# A nanobody against N-acetylneuraminate lyase

A loop proline marks one end of this site on N-acetylneuraminate lyase from Clupeocephala, and a helix bearing tyrosines and charged side chains forms the other. All structures here are computed models, and every binding outcome is a prediction drawn from them rather than a measurement.

Target sequence, possibly a single domain: MCPESEMITGLIAATFTPLTPQGELNLAVIGQYVDYLLEKQRVRSVFVNGTTGEGCSLTLQERKQLAEEWCRQGKGKLDQVIIHVGCLSLQDSQELARHAASVGADAIAVISPSFFKPKNAEALQMF

Starting nanobody: EVQLVESGGGVVQPGGSLRLSCVASRISVDDLLMAWYRQTPGNQRDWLATIPFNGDTKYADSVKGRFTVSRDNAKNTVYLQMNSLRPEDTALYYCRDEFRGYWGQGTLVTVSS

Here is the predicted structure of the unmutated complex.
């Protein structure tokens, strides 16, 4: 029996990446975002750095900063913080996976294969 | 997509008051982390205030005590009440959804001496 099987219930929110007007990460609002998801959407699990969060457009350092802040703000509140670690570079994906484990992510996700279609720049078809 | 529309700007004398409105469409103001910003020509947009989802409203030091943010859920509107206006408050004023990054078009406030 796997006790963690009971942790897959409920909705998982794909998170936007909050940015300052200057285009830098706005980590300061993540705590409010957690409260919003819990109180208004009744969602207790999040998927960070996916298509909705534009994870492939973020630097490796930016993805680490987001993962760390979501894990920090979600501790004791969220059921699962899932970190997308898929990259074109296997080395980078492995580094993100190691980092996600070190900051306490509940799970990681890799969307494979990653690809780009000229006519389908829209993120929906890629994921 | 979320749309934000500011209104209520105008010309006022120093010491006067104005109330700006930010009306949201296609989303409830309950689903926003809304902030007010302003911009003078050639400068970046300066943060003024945030009305949080929960907790106390936060203000920049330059406007604390003079500006007040409020929300009216029935009208799907966030307000910026500006009192004791000064010439340096002359700017284009914007509301912004801090989660999603959407901006309104701006409303001009001119404080003429």
């Amino acid at each position: 029996m796997c006790p963690e099987s009971e942790m897959i219930t409920g909705l998982i929110a794909a998170t936007f990446t909050p940015l300052t007007p200057q285009g830098e990460l706005n980590l300061a609002v993540i705590g409010q975002y957690v409260d919003y998801l819990l109180e208004k959407q009744r969602v207790r699990s999040v998927f960070v750095n996916g298509t909705t969060g534009e994870g492939c457009s973020l630097t490796l350092q930016e993805r680490k900063q987001l993962a760390e802040e979501w894990c920090r703000q979600g501790k004791g509140k969220l059921d699962q913080v899932i970190i997308h670690v898929g990259c074109l570079s296997l080395q980078d994906s492995q580094e993100l996976a190691r980092h996600a484990a070190s900051v306490g992510a509940d799970a990681i996700a890799v969307i494979s294969p990653s690809f780009f279609k000229p006519k389908n720049a829209e993120a929906l078809q890629m994921f | 997509e979320v749309q934000l529309v500011e209104s209520g700007g105008g010309v006022v004398q120093p010491g006067g008051s104005l109330r700006l409105s930010c009306v949201a469409s296609r989303i409830s103001v309950d689903d926003l982390l809304m902030a007010w910003y302003r911009q003078t020509p050639g400068n970046q947009r300066d943060w003024l205030a945030t009305i949080p989802f929960n907790g106390d409203t936060k203000y920049a030091d330059s406007v604390k005590g003079r500006f007040t943010v409020s929300r009216d859920n029935a009208k799907n509107t966030v307000y910026l009440q500006m009192n004791s206006l000064r010439p340096e408050d002359t700017a284009l004023y914007y509301c912004r959804d801090e989660f999603r990054g959407y901006w309104g078009q701006g409303t001009l406030v001119t404080v003429s001496s």

Numbering is sequential along each chain, not by an antibody scheme. Initially, binder Tyr37, Arg96 and Trp103 gather around target Pro21, while all three CDR loops meet the helical stretch from Val29 to Gln41. Each trial modifies the running best and is compared with it.

## The rim and the helix face

Trial 1 changes binder aspartate 56 to serine, at a CDR2 position with no lasting target contact. The variant is predicted to bring no gain and no loss, and is set aside. Serine also stays clear of the target, which probably explains why the charge matters little.

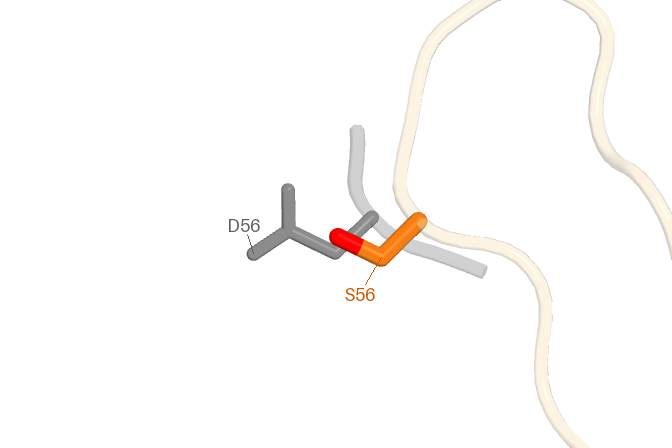
Aspartate 56 to serine, with the old side chain gray and the new one orange; target residues, blue in close-ups, are too distant to appear here. The close-ups each come from a single predicted structure, whose polar contacts are dashed; the text follows the consensus of the predictions, so the two can differ.

Trial 2 changes binder glutamate 98 to lysine in CDR3, where the glutamate grazes target Pro18, Asn26 and Val29. The predicted verdict is destabilizing for binding, so glutamate stays. Lysine grazes the same residues, so contacts do not explain the loss, though the negative charge may be useful.

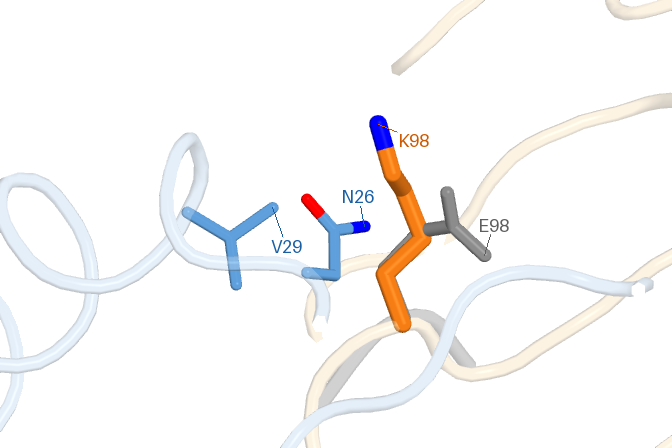
Glutamate 98 to lysine, beside target Asn26 and Val29.

Trial 3 changes aspartate 31 to threonine and leucine 33 to isoleucine in the binder's CDR1. The aspartate rests on target Tyr36, the leucine on Val29 and Gln32. The predicted call is that the pair does essentially nothing to binding, and neither is kept. Both replacements retain those partners. Binder Pro52 takes over from Phe99 against target Gln32, and binder Arg100 leaves target Phe16, shifts that may cancel out.

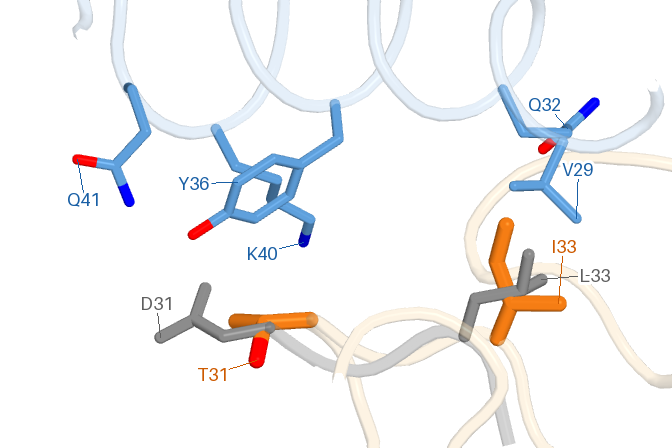
Aspartate 31 to threonine and leucine 33 to isoleucine, with target Val29, Gln32, Tyr36, Lys40 and Gln41.

Trial 4 changes binder proline 52 to glycine in CDR2, where the proline just brushes target Gln32. According to the prediction, the binder is no better or worse at holding the target, and proline remains. Glycine makes the same faint contact, suggesting that the ring contributes little in this design.

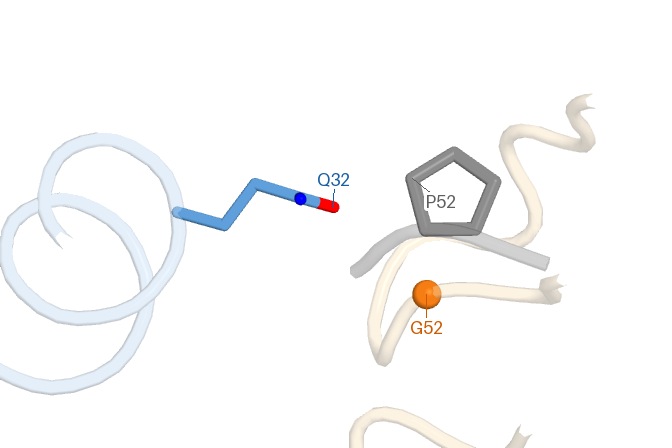
Proline 52 to glycine, near target Gln32.

Trial 5 changes binder asparagine 54 to lysine, at a CDR2 position hydrogen-bonded to target Glu39. What this does to modelled binding is leave it about as is, so asparagine stays. Lysine lies along Glu39 and forms a salt bridge, whose benefit may be offset by the cost of desolvating and ordering a flexible side chain.

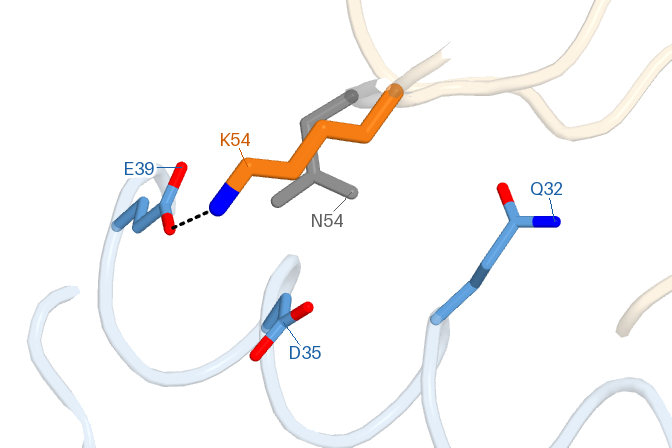
Asparagine 54 to lysine, with target Gln32, Asp35 and Glu39.

Trial 6 changes binder glutamate 98 to serine, again at the light contact with target Pro18, Asn26 and Val29. The serine variant is predicted to bind worse and is dropped. Only a faint touch on Pro18 survives. Serine and lysine both remove the negative charge, a plausible common cause, although no salt bridge to the target supports this.

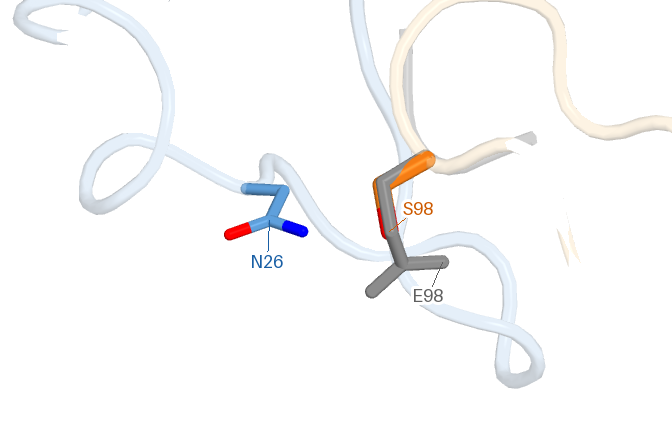
Glutamate 98 to serine, near target Asn26.

## The proline loop and the aromatic patch

Trial 7 changes binder arginine 96 to phenylalanine. This CDR3 arginine hydrogen-bonds to the backbone of target Leu19 and lies against Pro21. The computed verdict is destabilizing, and arginine is retained. Phenylalanine only skims Leu19 and has no side-chain donor for its backbone. A new hydrogen bond from binder Glu98 to target Asn26 apparently fails to compensate.

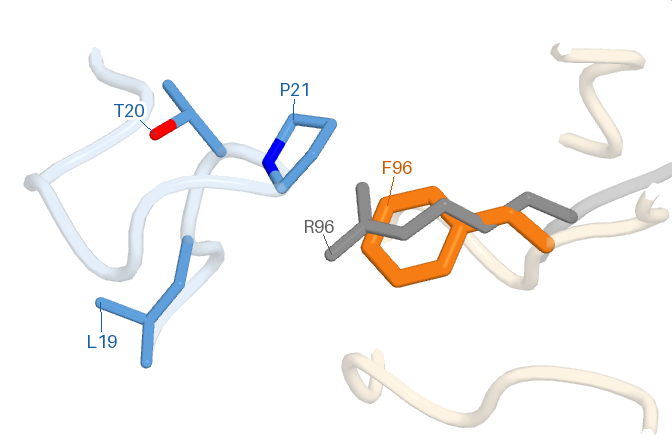
Arginine 96 to phenylalanine, against target Leu19, Thr20 and Pro21.

Trial 8 changes binder aspartate 31 to glutamate, lengthening the acid that leans on target Tyr36. The predicted call is no real effect on binding, so the starting design remains the running best. Glutamate leans on the same ring, as threonine does, suggesting that this contact tolerates different polar side chains.

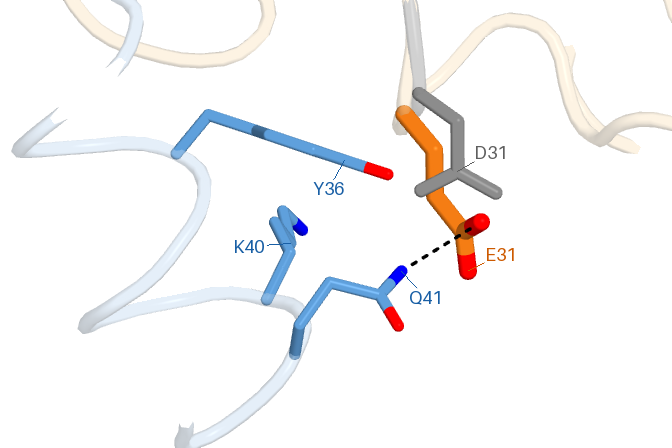
Aspartate 31 to glutamate, with target Tyr36, Lys40 and Gln41.

Trial 9 changes binder phenylalanine 99 to isoleucine in CDR3, where the ring sits against target Gln32, Tyr33 and Tyr36. According to the prediction, this makes the binder better at holding the target, and the variant becomes the running best. Isoleucine settles against target Phe16 and Tyr33. Binder Asp31 gains a hydrogen bond to target Tyr36, while binder Phe53 withdraws from target Asp35, Glu39 and Lys40. The smaller, branched side chain probably fits the hydrophobic surface between strand and helix better, letting neighboring loops resettle.

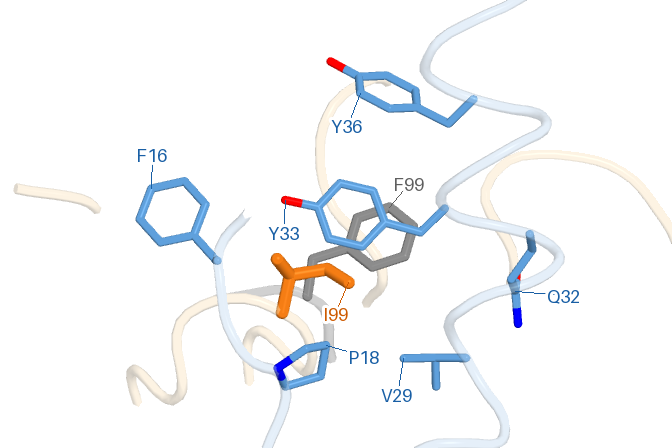
Phenylalanine 99 to isoleucine, among target Phe16, Pro18, Val29, Gln32, Tyr33 and Tyr36.

Trial 10 changes binder arginine 96 to asparagine and isoleucine 99 to leucine. The arginine holds target Leu19 and Pro21, and the isoleucine touches Phe16 and Tyr33. The pair is expected to weaken binding and is discarded. Asparagine makes no stable target contact, and leucine keeps only Tyr33. Either loss could be responsible, and the trial cannot separate them.

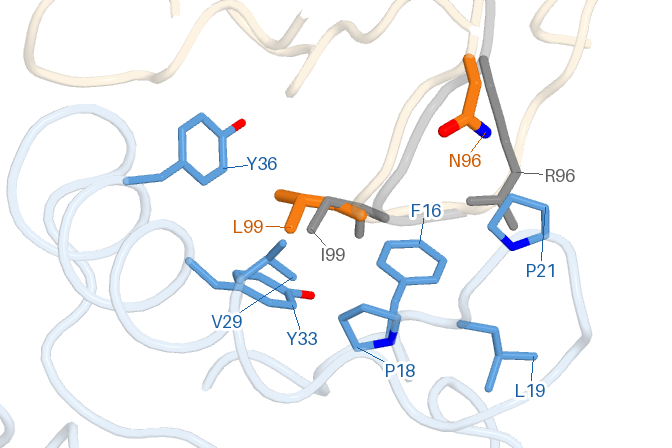
Arginine 96 to asparagine and isoleucine 99 to leucine, with target residues including Phe16, Leu19, Pro21 and Tyr33.

Trial 11 changes binder leucine 33 to phenylalanine. In the running best, this leucine rests on target Val29. The variant is a keeper, predicted to bind better, and Phe33 joins Ile99 in the running best. The ring covers target Val29 and Gln32. Binder Pro52 now meets target Gln32 and binder Phe53 meets target Tyr33, although binder Asn54 loses its hydrogen bond to target Glu39. Broader packing along the helix likely outweighs that lost bond.

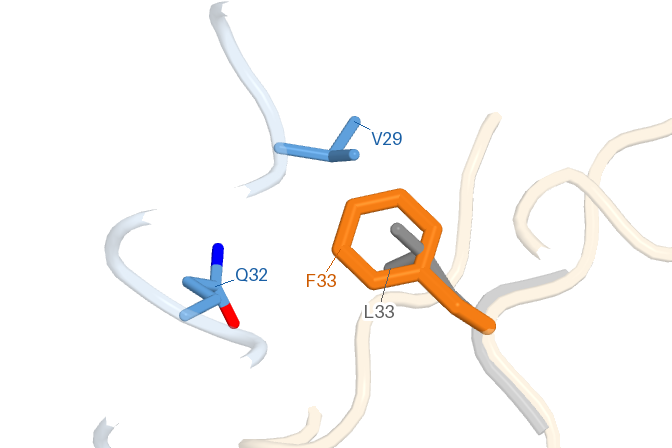
Leucine 33 to phenylalanine, against target Val29 and Gln32.

Trial 12 changes binder arginine 96 to valine, at the contact with target Pro21 and the Leu19 backbone. The predicted verdict is strongly destabilizing, and the change is rejected. Valine seems too short to reach the loop and makes no lasting contact. Binder Arg45 moves against target Pro21, while binder Phe53 loses target Tyr33, hinting that the disturbance spreads to the helix.

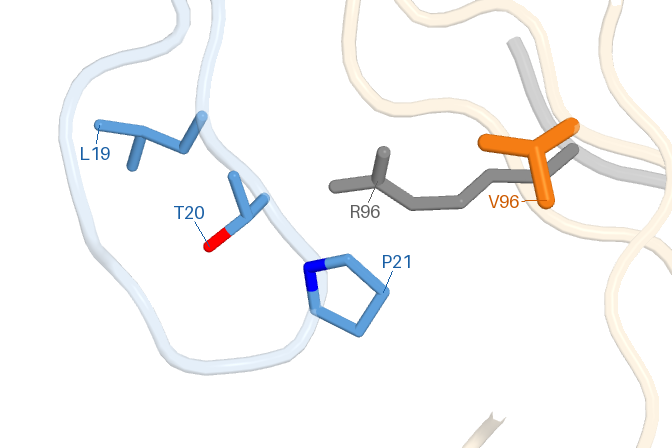
Arginine 96 to valine, with target Leu19, Thr20 and Pro21.

Trial 13 changes binder arginine 96 to leucine, placing a larger aliphatic group opposite target Leu19 and Pro21. The predicted call is greatly reduced binding, so arginine stays. Leucine also fails to engage the target, though binder Glu98 gains a hydrogen bond to target Asn26. Hydrophobicity alone appears to be no substitute for arginine's reach and polar tip.

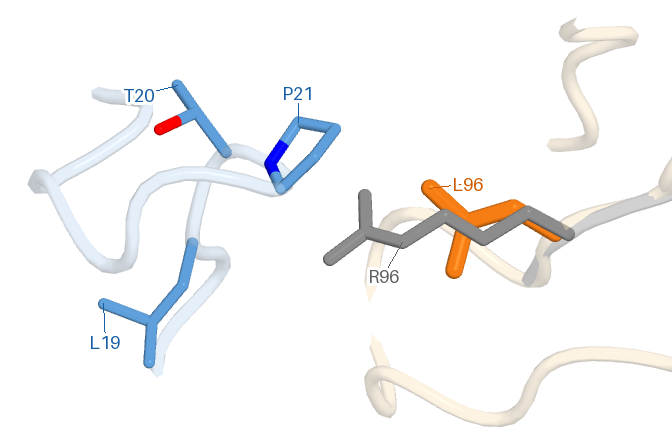
Arginine 96 to leucine, with target Leu19, Thr20 and Pro21.

## The central helix and the loop backbone

Trial 14 changes binder phenylalanine 33 to serine and phenylalanine 53 to leucine. The first ring covers target Val29 and Gln32, the second Tyr33 and Tyr36. According to the prediction, the binder becomes far worse at holding the target, and both rings are retained. Serine scarcely reaches target Gln32, and binder Pro52 loses its packing there. Leucine keeps target Tyr36 and makes backbone hydrogen bonds to Gln32 and Lys40, while binder Asn54 regains target Glu39. These polar links seem a poor exchange for aromatic packing, though neither change can be blamed alone.

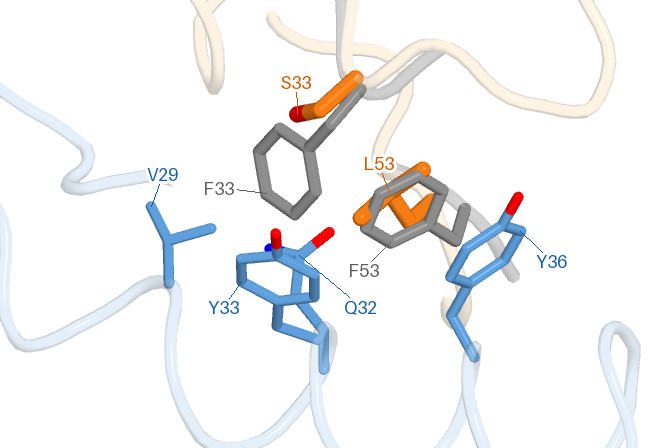
Phenylalanine 33 to serine and phenylalanine 53 to leucine, with target Val29, Gln32, Tyr33 and Tyr36.

Trial 15 changes binder arginine 96 to tyrosine, at the position that bonds to target Leu19 and lies on Pro21. What this does to predicted binding is weaken it, so it is not adopted. Tyrosine preserves the bond to the Leu19 backbone, and binder Glu98 bonds to target Asn26, but the packing against Pro21 is gone. Every replacement tried here loses that packing, suggesting that arginine's value lies in supplying it together with the hydrogen bond.

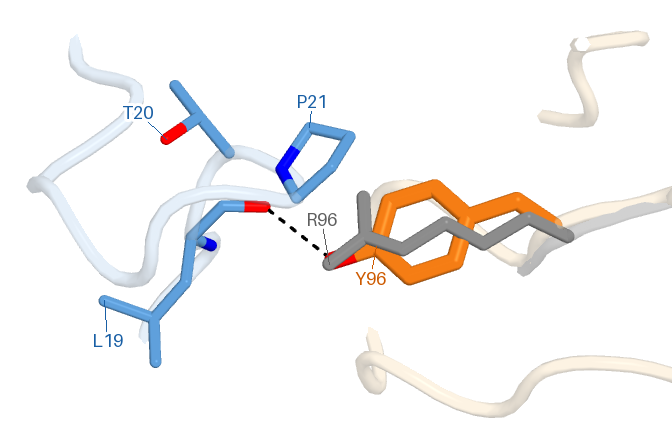
Arginine 96 to tyrosine, beside target Leu19, Thr20 and Pro21.

Trial 16 changes binder asparagine 54 to tyrosine and isoleucine 99 to methionine. The asparagine now hydrogen-bonds to target Gln32, and the isoleucine sits on Phe16 and Tyr33. The variant is predicted to bind worse and is dropped. Tyrosine spreads over target Asp35, Tyr36 and Glu39, hydrogen-bonding to the last, and both it and binder Phe53 make backbone bonds to target Gln32. Methionine touches target Val29 and Tyr33 but misses Phe16, while binder Pro52 and Phe53 lose their packing on target Gln32 and Tyr33, respectively. The lost packing may outweigh the additions, but each change's share is unknown.

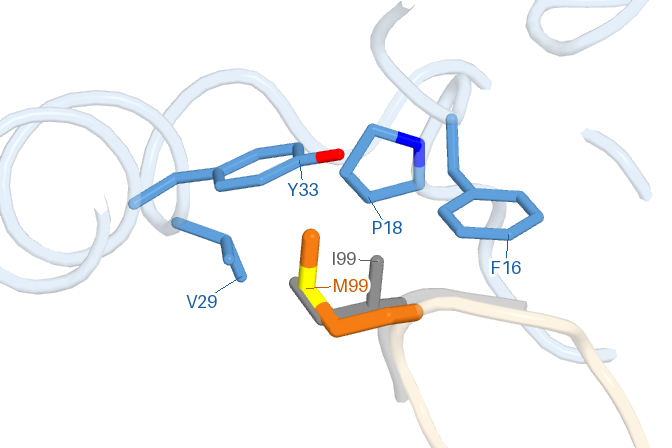
Isoleucine 99 to methionine, with target Phe16, Pro18, Val29 and Tyr33.

Trial 17 changes binder isoleucine 99 to phenylalanine, restoring the original residue where isoleucine touches target Phe16 and Tyr33. The computed verdict is strongly destabilizing, so isoleucine stays. The ring meets target Val29, Tyr33 and Tyr36 but not Phe16. Binder Pro52 and Phe53 lose the same packing as in the previous trial, and Phe53 again gains a backbone bond to target Gln32. Phenylalanine, leucine and methionine all miss Phe16, which points to isoleucine's shape as the likely advantage.

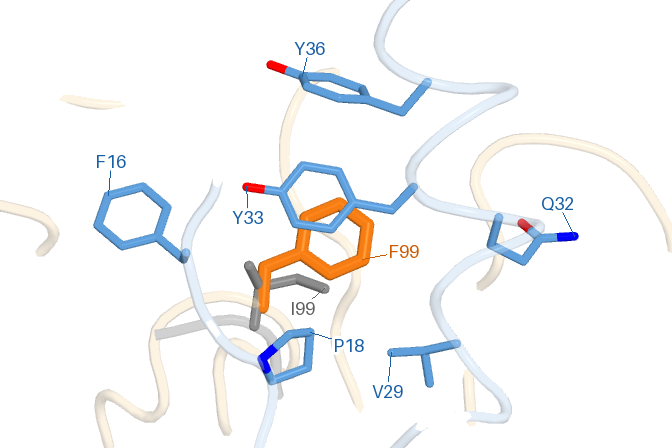
Isoleucine 99 to phenylalanine, among target Phe16, Pro18, Val29, Gln32, Tyr33 and Tyr36.

Trial 18 changes binder methionine 34 to valine in CDR1 and glycine 101 to asparagine in CDR3. Neither old residue is in regular contact with the target. The predicted call is enhanced binding, and both changes enter the running best. Valine stays out of contact, whereas asparagine hydrogen-bonds to the backbone of target Thr17 and Leu19 and rests against Leu19. An amide can both donate and accept hydrogen bonds, which suits an open loop backbone and may explain the gain, but an indirect contribution from valine cannot be excluded.

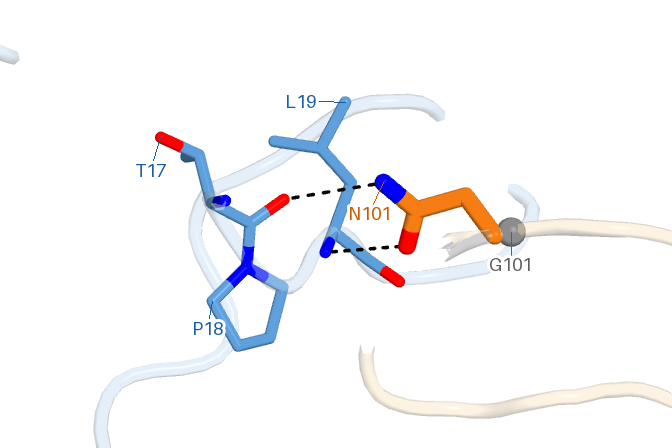
Glycine 101 to asparagine, beside target Thr17, Pro18 and Leu19.

## The whole interface

The overall best design: EVQLVESGGGVVQPGGSLRLSCVASRISVDDLFVAWYRQTPGNQRDWLATIPFNGDTKYADSVKGRFTVSRDNAKNTVYLQMNSLRPEDTALYYCRDEIRNYWGQGTLVTVSS

It carries leucine 33 to phenylalanine, methionine 34 to valine, phenylalanine 99 to isoleucine and glycine 101 to asparagine. It is predicted to bind far better than the starting nanobody, and its interface is modelled with confidence.

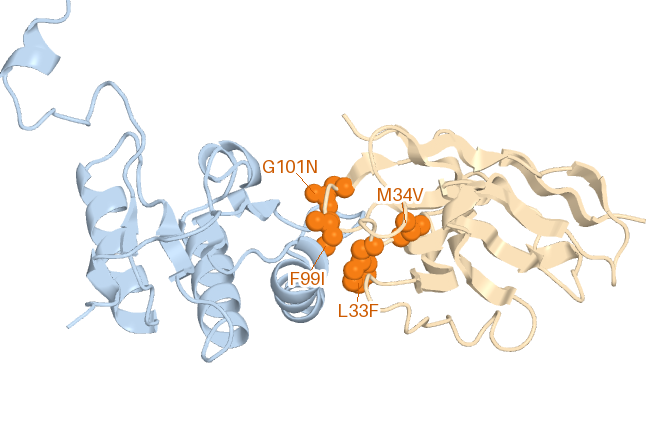
The final complex, with the target pale blue, the binder pale orange and side chains that differ from the start as orange spheres.

At the target's loop, the predictions favor polar side chains that reach the backbone. Binder Arg96 bonds to target Leu19 and joins binder Tyr37 and Trp103 around target Pro21. Binder Asn101, tested only alongside Val34, extends the backbone bonding to target Thr17.

On the strand and helix, they favor well-fitted hydrophobic groups: a branched isoleucine at binder position 99 against target Phe16, Val29 and Tyr33, and an aromatic ring at binder position 33 over target Val29 and Gln32. Binder Phe53, on target Tyr33 and Tyr36, is probably worth keeping, though it is never changed alone.

The predictions argue against replacing binder Arg96 or Ile99, removing the acid at position 98, or shrinking the rings at 33 and 53 together. Binder positions 31, 52, 54 and 56 tolerate the changes tried in the starting design, but extra polar contacts along the helix do not appear to repay the loss of central packing.